User: A histidine on an exposed strand sits amid the site this antibody Fv covers on the RCK N-terminal domain of Bacillus subtilis Ktr system potassium uptake protein A.

Target: NKQFAVIGLGRFGGSICKELHRMGHEVLAVDINEEKVNAYASYATHAVIANATEENELLSLGIRNFEYVIVAIGANIQASTLTTLLLKELDIPNIWVKAQNYYHHKVLEKIGADRII

Starting Fv: VH: EVQLVESGGGLVQPGRSLRLSCTASGFKFGWFYIDWVRQAPGKGLEWVAEIRGSLNNYHTEYAESVKGRFTISRDDSKSIVYLQMNSLRTEDTALYYCTRANRFGRLYVIRNDGPVWGKGTTVTVSS VL: DIQMTQSPSSVSASVGDRVTITCRASQSIYSNLNWYQQKPGKAPKLLIYKASTLQSGVPSRFSGSGSGTDFTLTISSLQPEDFASYFCQQFYSDPLTFGGGTKVEME

Predicted complex (target, then binder):
Amino acid sequence: NKQFAVIGLGRFGGSICKELHRMGHEVLAVDINEEKVNAYASYATHAVIANATEENELLSLGIRNFEYVIVAIGANIQASTLTTLLLKELDIPNIWVKAQNYYHHKVLEKIGADRII
Amino acid sequence: EVQLVESGGGLVQPGRSLRLSCTASGFKFGWFYIDWVRQAPGKGLEWVAEIRGSLNNYHTEYAESVKGRFTISRDDSKSIVYLQMNSLRTEDTALYYCTRANRFGRLYVIRNDGPVWGKGTTVTVSS
Amino acid sequence: DIQMTQSPSSVSASVGDRVTITCRASQSIYSNLNWYQQKPGKAPKLLIYKASTLQSGVPSRFSGSGSGTDFTLTISSLQPEDFASYFCQQFYSDPLTFGGGTKVEME
């Protein structure tokens, strides 16, 4: 069993949390929106309200201890991009990011995301 | 079911030592902070010590009143937290609770079941 | 250390009364404050977390407000099961600290 962090708990991120939970993995579920965190709390080991675009909040999550971090931030391309950059600077081994469109995908490639969905 | 069970309390003389245990069941233990909180007879609650989870490198903190005398530790393979209490004083007399804190540093962990408390174990320090 | 000053230390009240309990921190703790209820012989039960958010399963007559240094727990219409002691706790900075408690007792 592995440890995953899922940042962004919309339709895609929430589905990832449910599947990882079903597989028996430990999941840290993160969103800035309290209602979304509450909605998925039962599918996570820890569900936490945090702003992943703030480095100090990422560090408070213990994010450096995760082998896999999934960035599933929805419509906010700026937040997705900044979060991905911060995770890369923190040397996260496996950064998986949901791309919103073609150009977002290209930017994520340049940043060095390990898998773009 | 989620449970915390404290043990190891008793009557001891001042200057002696005692080790409390807190055994956890019903949840994935390793990421949670575990705290010891005590309550002297007829008095309020006093936080005593905390050990953080693996994501925070098992960092420990102590109340000033016990620093240097008490040591908190954990064995995640057995889901147990220990409180080693050395050089006991009469003012350490209290009911000692262990609790699964729903905190993550300054962040709060959201769970439907809230923080979990045991029933406590009594420590009496007297001549 | 952050000192938590809680008042009043006790209040006598009747069923149906509005009860207000305050907690003051010696420095800003932002919203990093929990409120607990404790009945005799029992472990504390969380009512409110992060100053104002009601824990699942807690009746809506309980509410919390405040940020920074001044916090309030309100019971809008006291029920028989609400006679208990109430404690605030800050989780902003180590060491974590509790208020001195407020005993709500039958008049």

How should I read the designs?

Model: Every structure and binding effect here is computed, and however believable, none is measured. Numbering is sequential along each chain. H: and L: mark the antibody's heavy and light chains, while target residues, like that histidine, His46, have no prefix. Each design mutates the best so far, called the reference.

User: In which direction does H:R106P + H:I110V push binding?

Model: Upward, by prediction, making this the reference. In CDR-H3, H:Val110 keeps isoleucine's contacts with Val37 and Ile49 and its backbone hydrogen bond to Ala47, and adds Asn38. H:Pro106 only grazes Ser60, where arginine has no stable partner. Proline may stiffen the loop, but either mutation could be responsible.

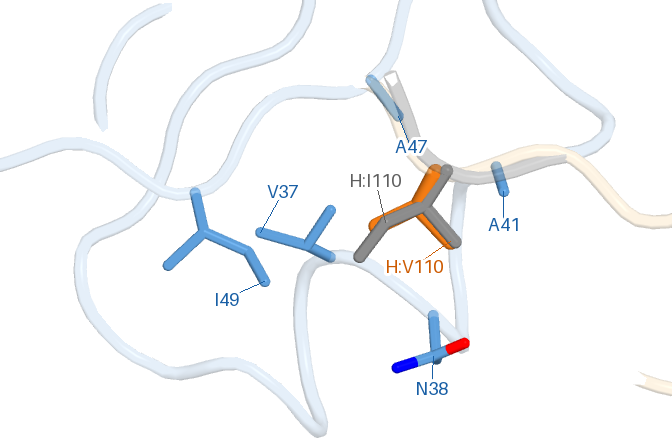
H:I110V near Val37, Asn38 and Ile49, with the old side chain gray, the new one orange and target residues blue. These views use one predicted model apiece and draw its polar contacts as dashes; the text counts only contacts that most of the models share.

User: After H:N56S + H:P106N, does the antibody bind more or less avidly?

Model: Less avidly, the predictions suggest. H:Asn56 in CDR-H2 hydrogen-bonds to the Ser60 backbone, and serine, probably too short, loses that link. H:Asn106 brushes Ser60 as proline does, but neighboring H:Leu107 loses contact with Glu57 and Ser60.

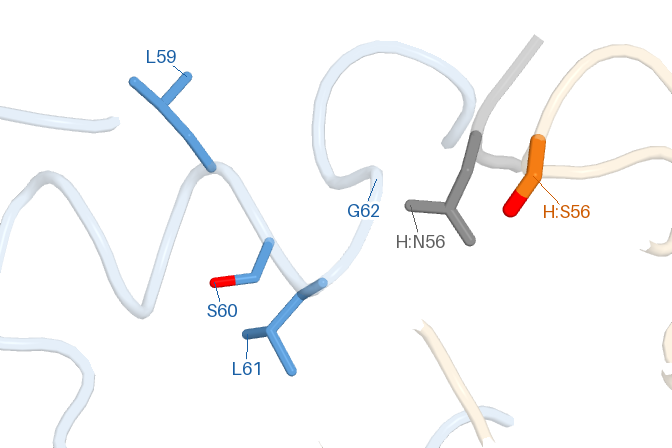
H:N56S beside Ser60 and Leu61.

User: Can H:F32A + H:F104M out-bind the reference?

Model: Yes, by a wide predicted margin, and it becomes the reference. Both phenylalanines lie against His46. H:Ala32 in CDR-H1 hardly reaches it, while H:Met104 in CDR-H3 keeps His46 and Leu61 but gives up Val48. H:Arg111 gains a hydrogen bond to His46. Perhaps two rigid rings crowd the histidine, though their effects cannot be separated.

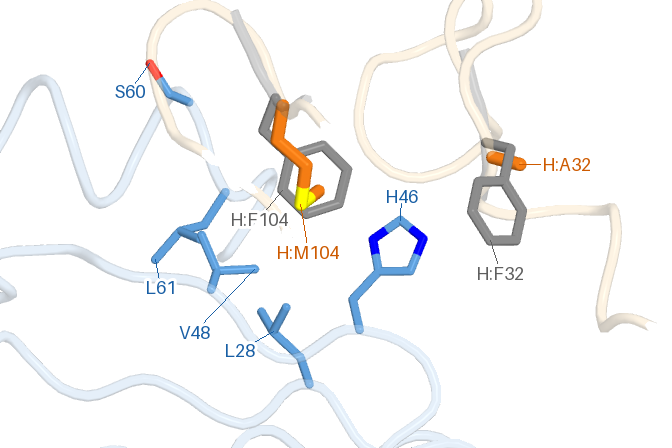
H:F32A + H:F104M around His46, Val48 and Leu61.

User: Would H:R111Y + L:T53S outcompete the reference for the target?

Model: Plausibly yes, with a slight predicted edge, so both mutations carry forward. H:Tyr111 in CDR-H3 hydrogen-bonds to His46 as arginine does and also rests against it, which may explain the edge. L:Ser53 in CDR-L2 keeps threonine's hydrogen bond to Glu34 without its packing.

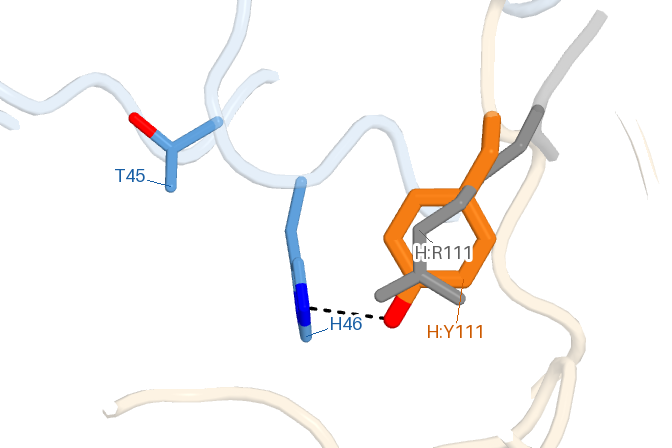
H:R111Y beside Thr45 and His46.

User: Is H:N56Q + H:N112P a gain, a loss or neutral for binding?

Model: Neutral, as computed, so the reference stands. H:Gln56 offers the same amide group as asparagine and preserves the bond to Ser60. In CDR-H3, H:Pro112 covers Ala41 and Ser42 just as its predecessor does.

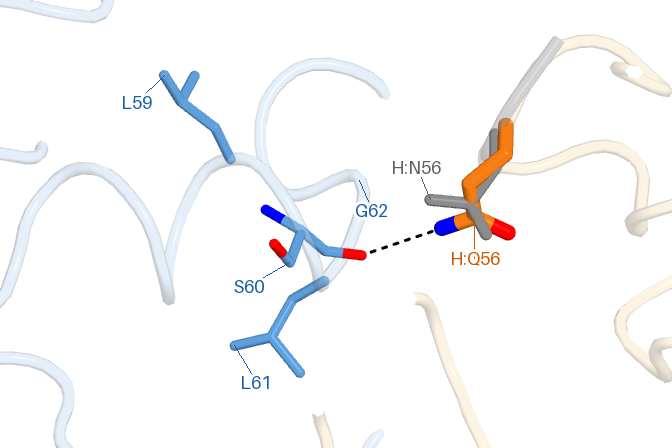
H:N56Q near Ser60 and Leu61.

User: How is binding affected by H:S54Q + H:V110F?

Model: Negatively, in the prediction. H:Phe110 retains valine's partners and reaches Glu34, but H:Tyr108 loses Ile49 and H:Met104 loses His46. The bulky ring may unseat the rest of CDR-H3. H:Gln54 in CDR-H2, like serine, only skims the target.

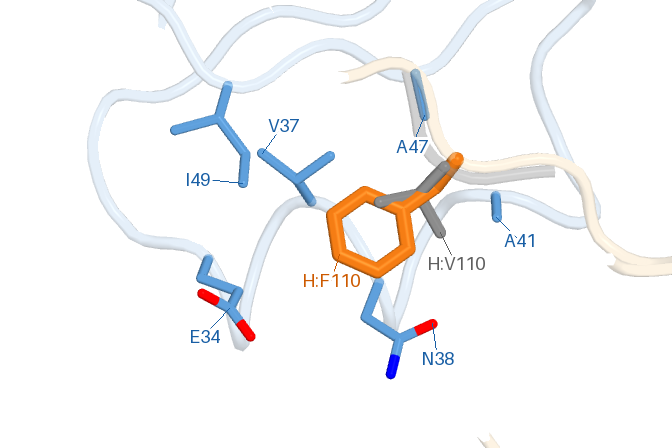
H:V110F among Glu34, Val37, Asn38 and Ile49.

User: Which way does H:V110L + L:S53Y move binding?

Model: Nowhere; predicted binding stays put, as does the reference. H:Leu110 reproduces valine's contacts, suggesting this patch accepts another aliphatic side chain. L:Tyr53 trades the hydrogen bond to Glu34 for packing, while L:Tyr49 switches its own bond from Asn38 to Glu34, possibly compensating.

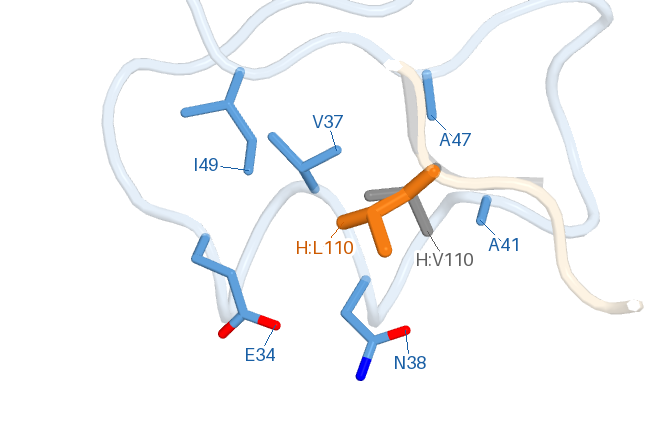
H:V110L near Val37, Asn38 and Ile49.

User: With H:Y33N + H:M104I, is binding more or less avid?

Model: Apparently neither; computed binding looks unchanged, and the reference stays. H:Ile104 makes only glancing contact with His46, Val48 and Ser60, whereas methionine sits against His46 and Leu61. The contacts do not explain why this costs nothing. Neither H:Tyr33 nor H:Asn33 in CDR-H1 engages the target consistently.

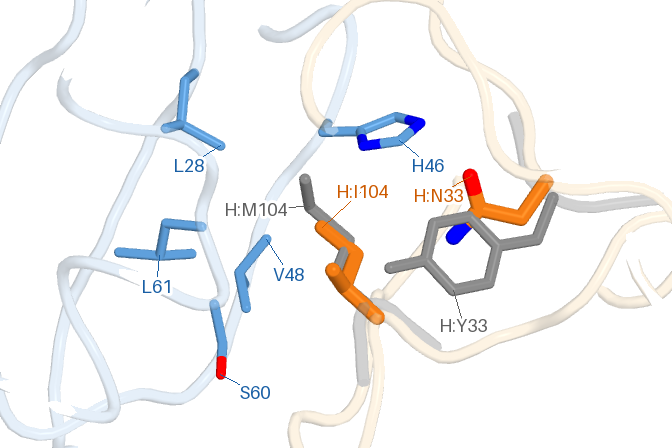
H:Y33N + H:M104I with His46, Val48 and Leu61.

User: Can H:L107H + H:N112T bind better than the reference?

Model: No, it is predicted to fall short. H:Leu107 in CDR-H3 nestles among Val48, Ala50, Glu57, Ser60 and Leu61. Histidine adds hydrogen bonds to Ser60 and the Glu57 backbone, but these probably fail to repay burying a polar ring against greasy side chains. H:Thr112 keeps Ala41 and Ser42.

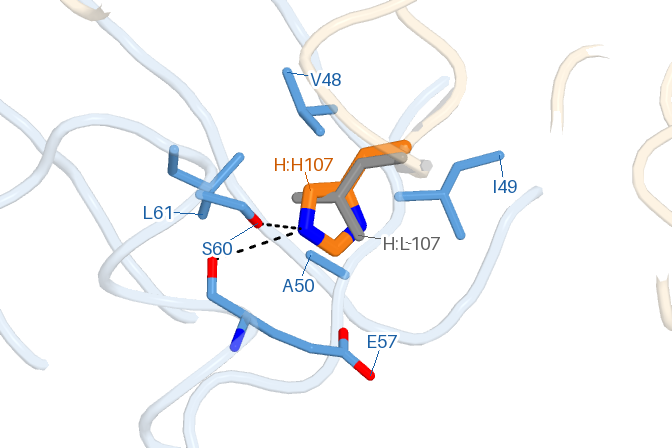
H:L107H among Val48, Glu57, Ser60 and Leu61.

User: Would H:L55Q + L:Y49H beat the reference in competition?

Model: No, it is expected to lose. H:Leu55 in CDR-H2 leans on Asn65 and Phe66. Glutamine keeps both and adds a hydrogen bond to the Asn65 backbone, yet its amide may suit Phe66 less well. In the framework, L:His49 bonds to Glu34 in place of tyrosine's partner Asn38, which could also contribute.

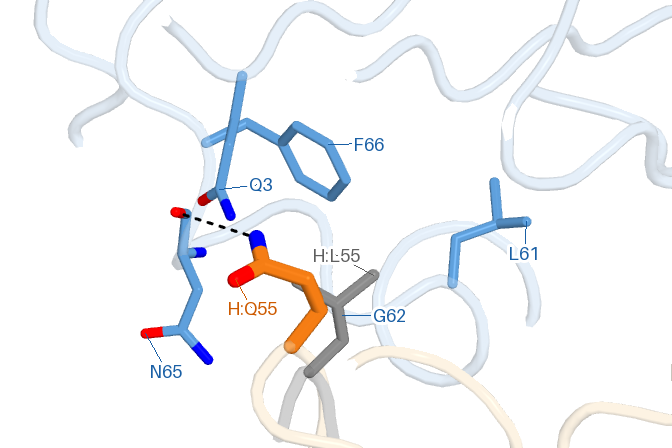
H:L55Q beside Asn65 and Phe66.

User: Label H:W31I + H:L107K as gain, loss or neutral.

Model: A large predicted loss. H:Trp31 in CDR-H1 spans Gln3, Glu26, Val27, Leu28, Thr45, His46 and Phe66. The mutant cannot be placed reliably on the target, so its contacts are unknown. Removing that broad ring while putting a charge at leucine's hydrophobic patch plausibly undermines two anchors together.

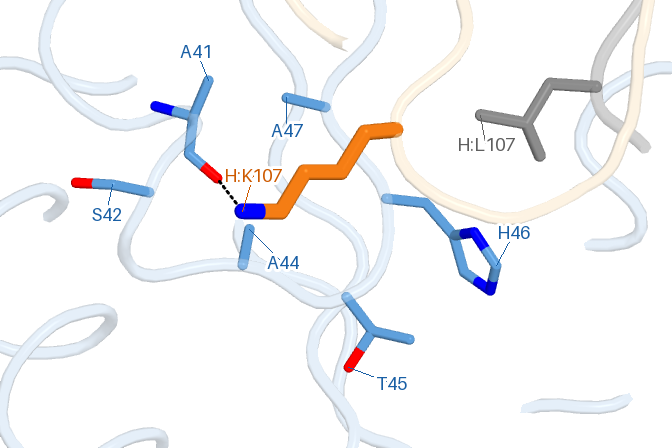
H:L107K, with the old binder laid onto the new pose, near Ser42, Thr45 and His46.

User: What does H:W31S + H:S54T do to binding?

Model: It lowers predicted binding. H:Ser31 touches His46 and bonds to it through its backbone, but leaves the rest of tryptophan's surface uncovered. That seems the likelier cause, since H:Thr54 remains at the fringe of the interface.

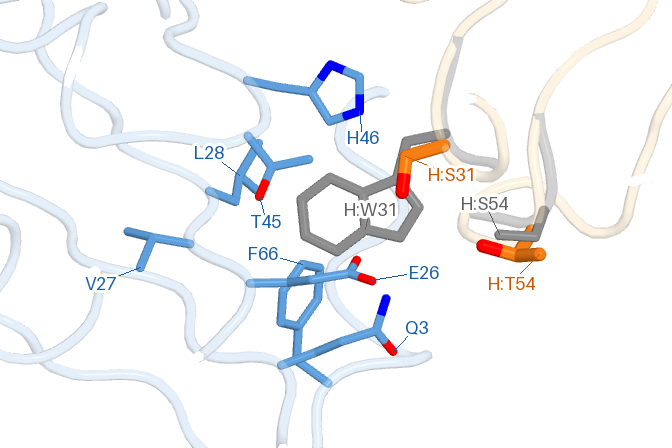
H:W31S + H:S54T with Gln3, Leu28, His46 and Phe66.

User: In which direction does H:W31N + H:V110K shift binding?

Model: Sharply downward, as modelled. H:Asn31 replaces tryptophan's broad packing with hydrogen bonds to Gln3 and Glu26. H:Lys110 keeps Asn38 and the backbone bond to Ala47 but loses Val37 and Ile49. Both mutations surrender hydrophobic contact and may share the blame.

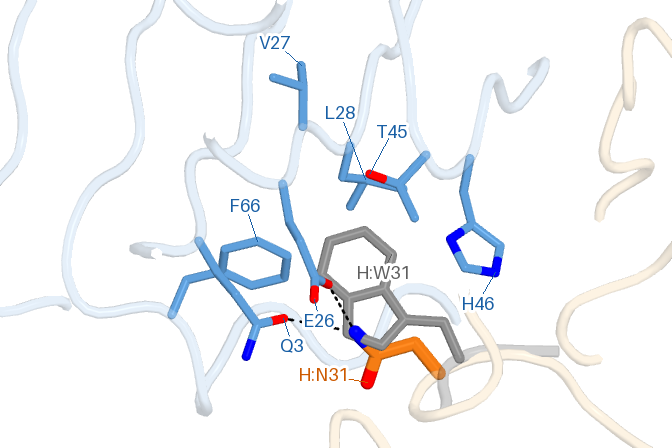
H:W31N near Gln3, Glu26 and His46.

User: After H:W31F + H:L55Y, does the antibody hold on more or less avidly?

Model: Less avidly, it seems from the prediction. H:Phe31 retains Gln3, Glu26 and Thr45 but misses Val27, Leu28, His46 and Phe66. H:Tyr55 keeps Phe66 and exchanges packing against Asn65 for Leu28. A single ring may be too small to replace tryptophan, though the tyrosine could also matter.

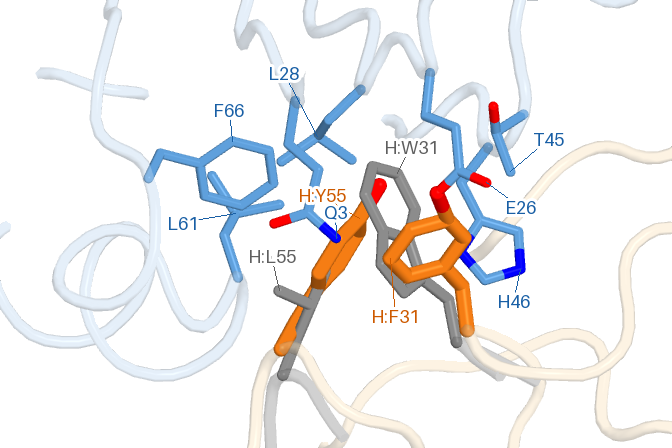
H:W31F + H:L55Y around Gln3, Leu28 and Phe66.

User: Which design ranks highest, and what does this target want?

Model: The best carries H:F32A + H:F104M + H:R106P + H:I110V + H:R111Y + L:T53S and is predicted to bind far better than the start.

Its sequence: VH: EVQLVESGGGLVQPGRSLRLSCTASGFKFGWAYIDWVRQAPGKGLEWVAEIRGSLNNYHTEYAESVKGRFTISRDDSKSIVYLQMNSLRTEDTALYYCTRANRMGPLYVVYNDGPVWGKGTTVTVSS VL: DIQMTQSPSSVSASVGDRVTITCRASQSIYSNLNWYQQKPGKAPKLLIYKASSLQSGVPSRFSGSGSGTDFTLTISSLQPEDFASYFCQQFYSDPLTFGGGTKVEME

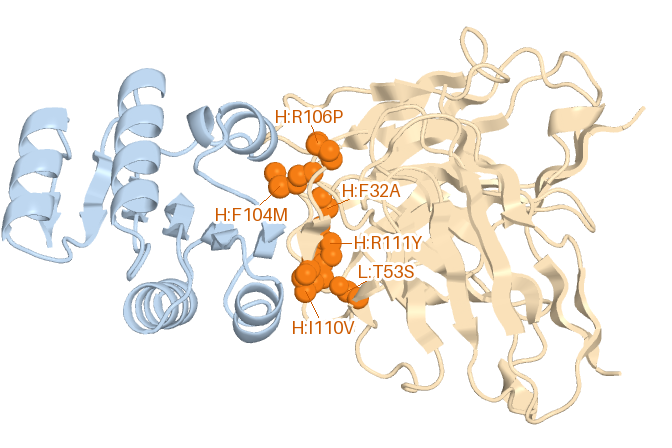
The whole final complex, with the target pale blue, the binder pale orange and side chains that differ from the start as orange spheres.

Because every mutation comes paired, preferences at single positions are inferences. The predictions favor broad H:Trp31 across the strands, H:Leu55 against Phe66, H:Leu107 between Val48 and Leu61, and aliphatic H:Val110 or leucine against Val37 and Ile49, its backbone bonded to Ala47. Around His46 they favor small H:Ala32 together with nonaromatic H:Met104 and, slightly, H:Tyr111. An amide such as H:Asn56 suits the Ser60 backbone.

They disfavor shrinking H:Trp31, replacing H:Val110 with a bulky ring, and putting polar or charged side chains at the hydrophobic anchors, even when new hydrogen bonds form.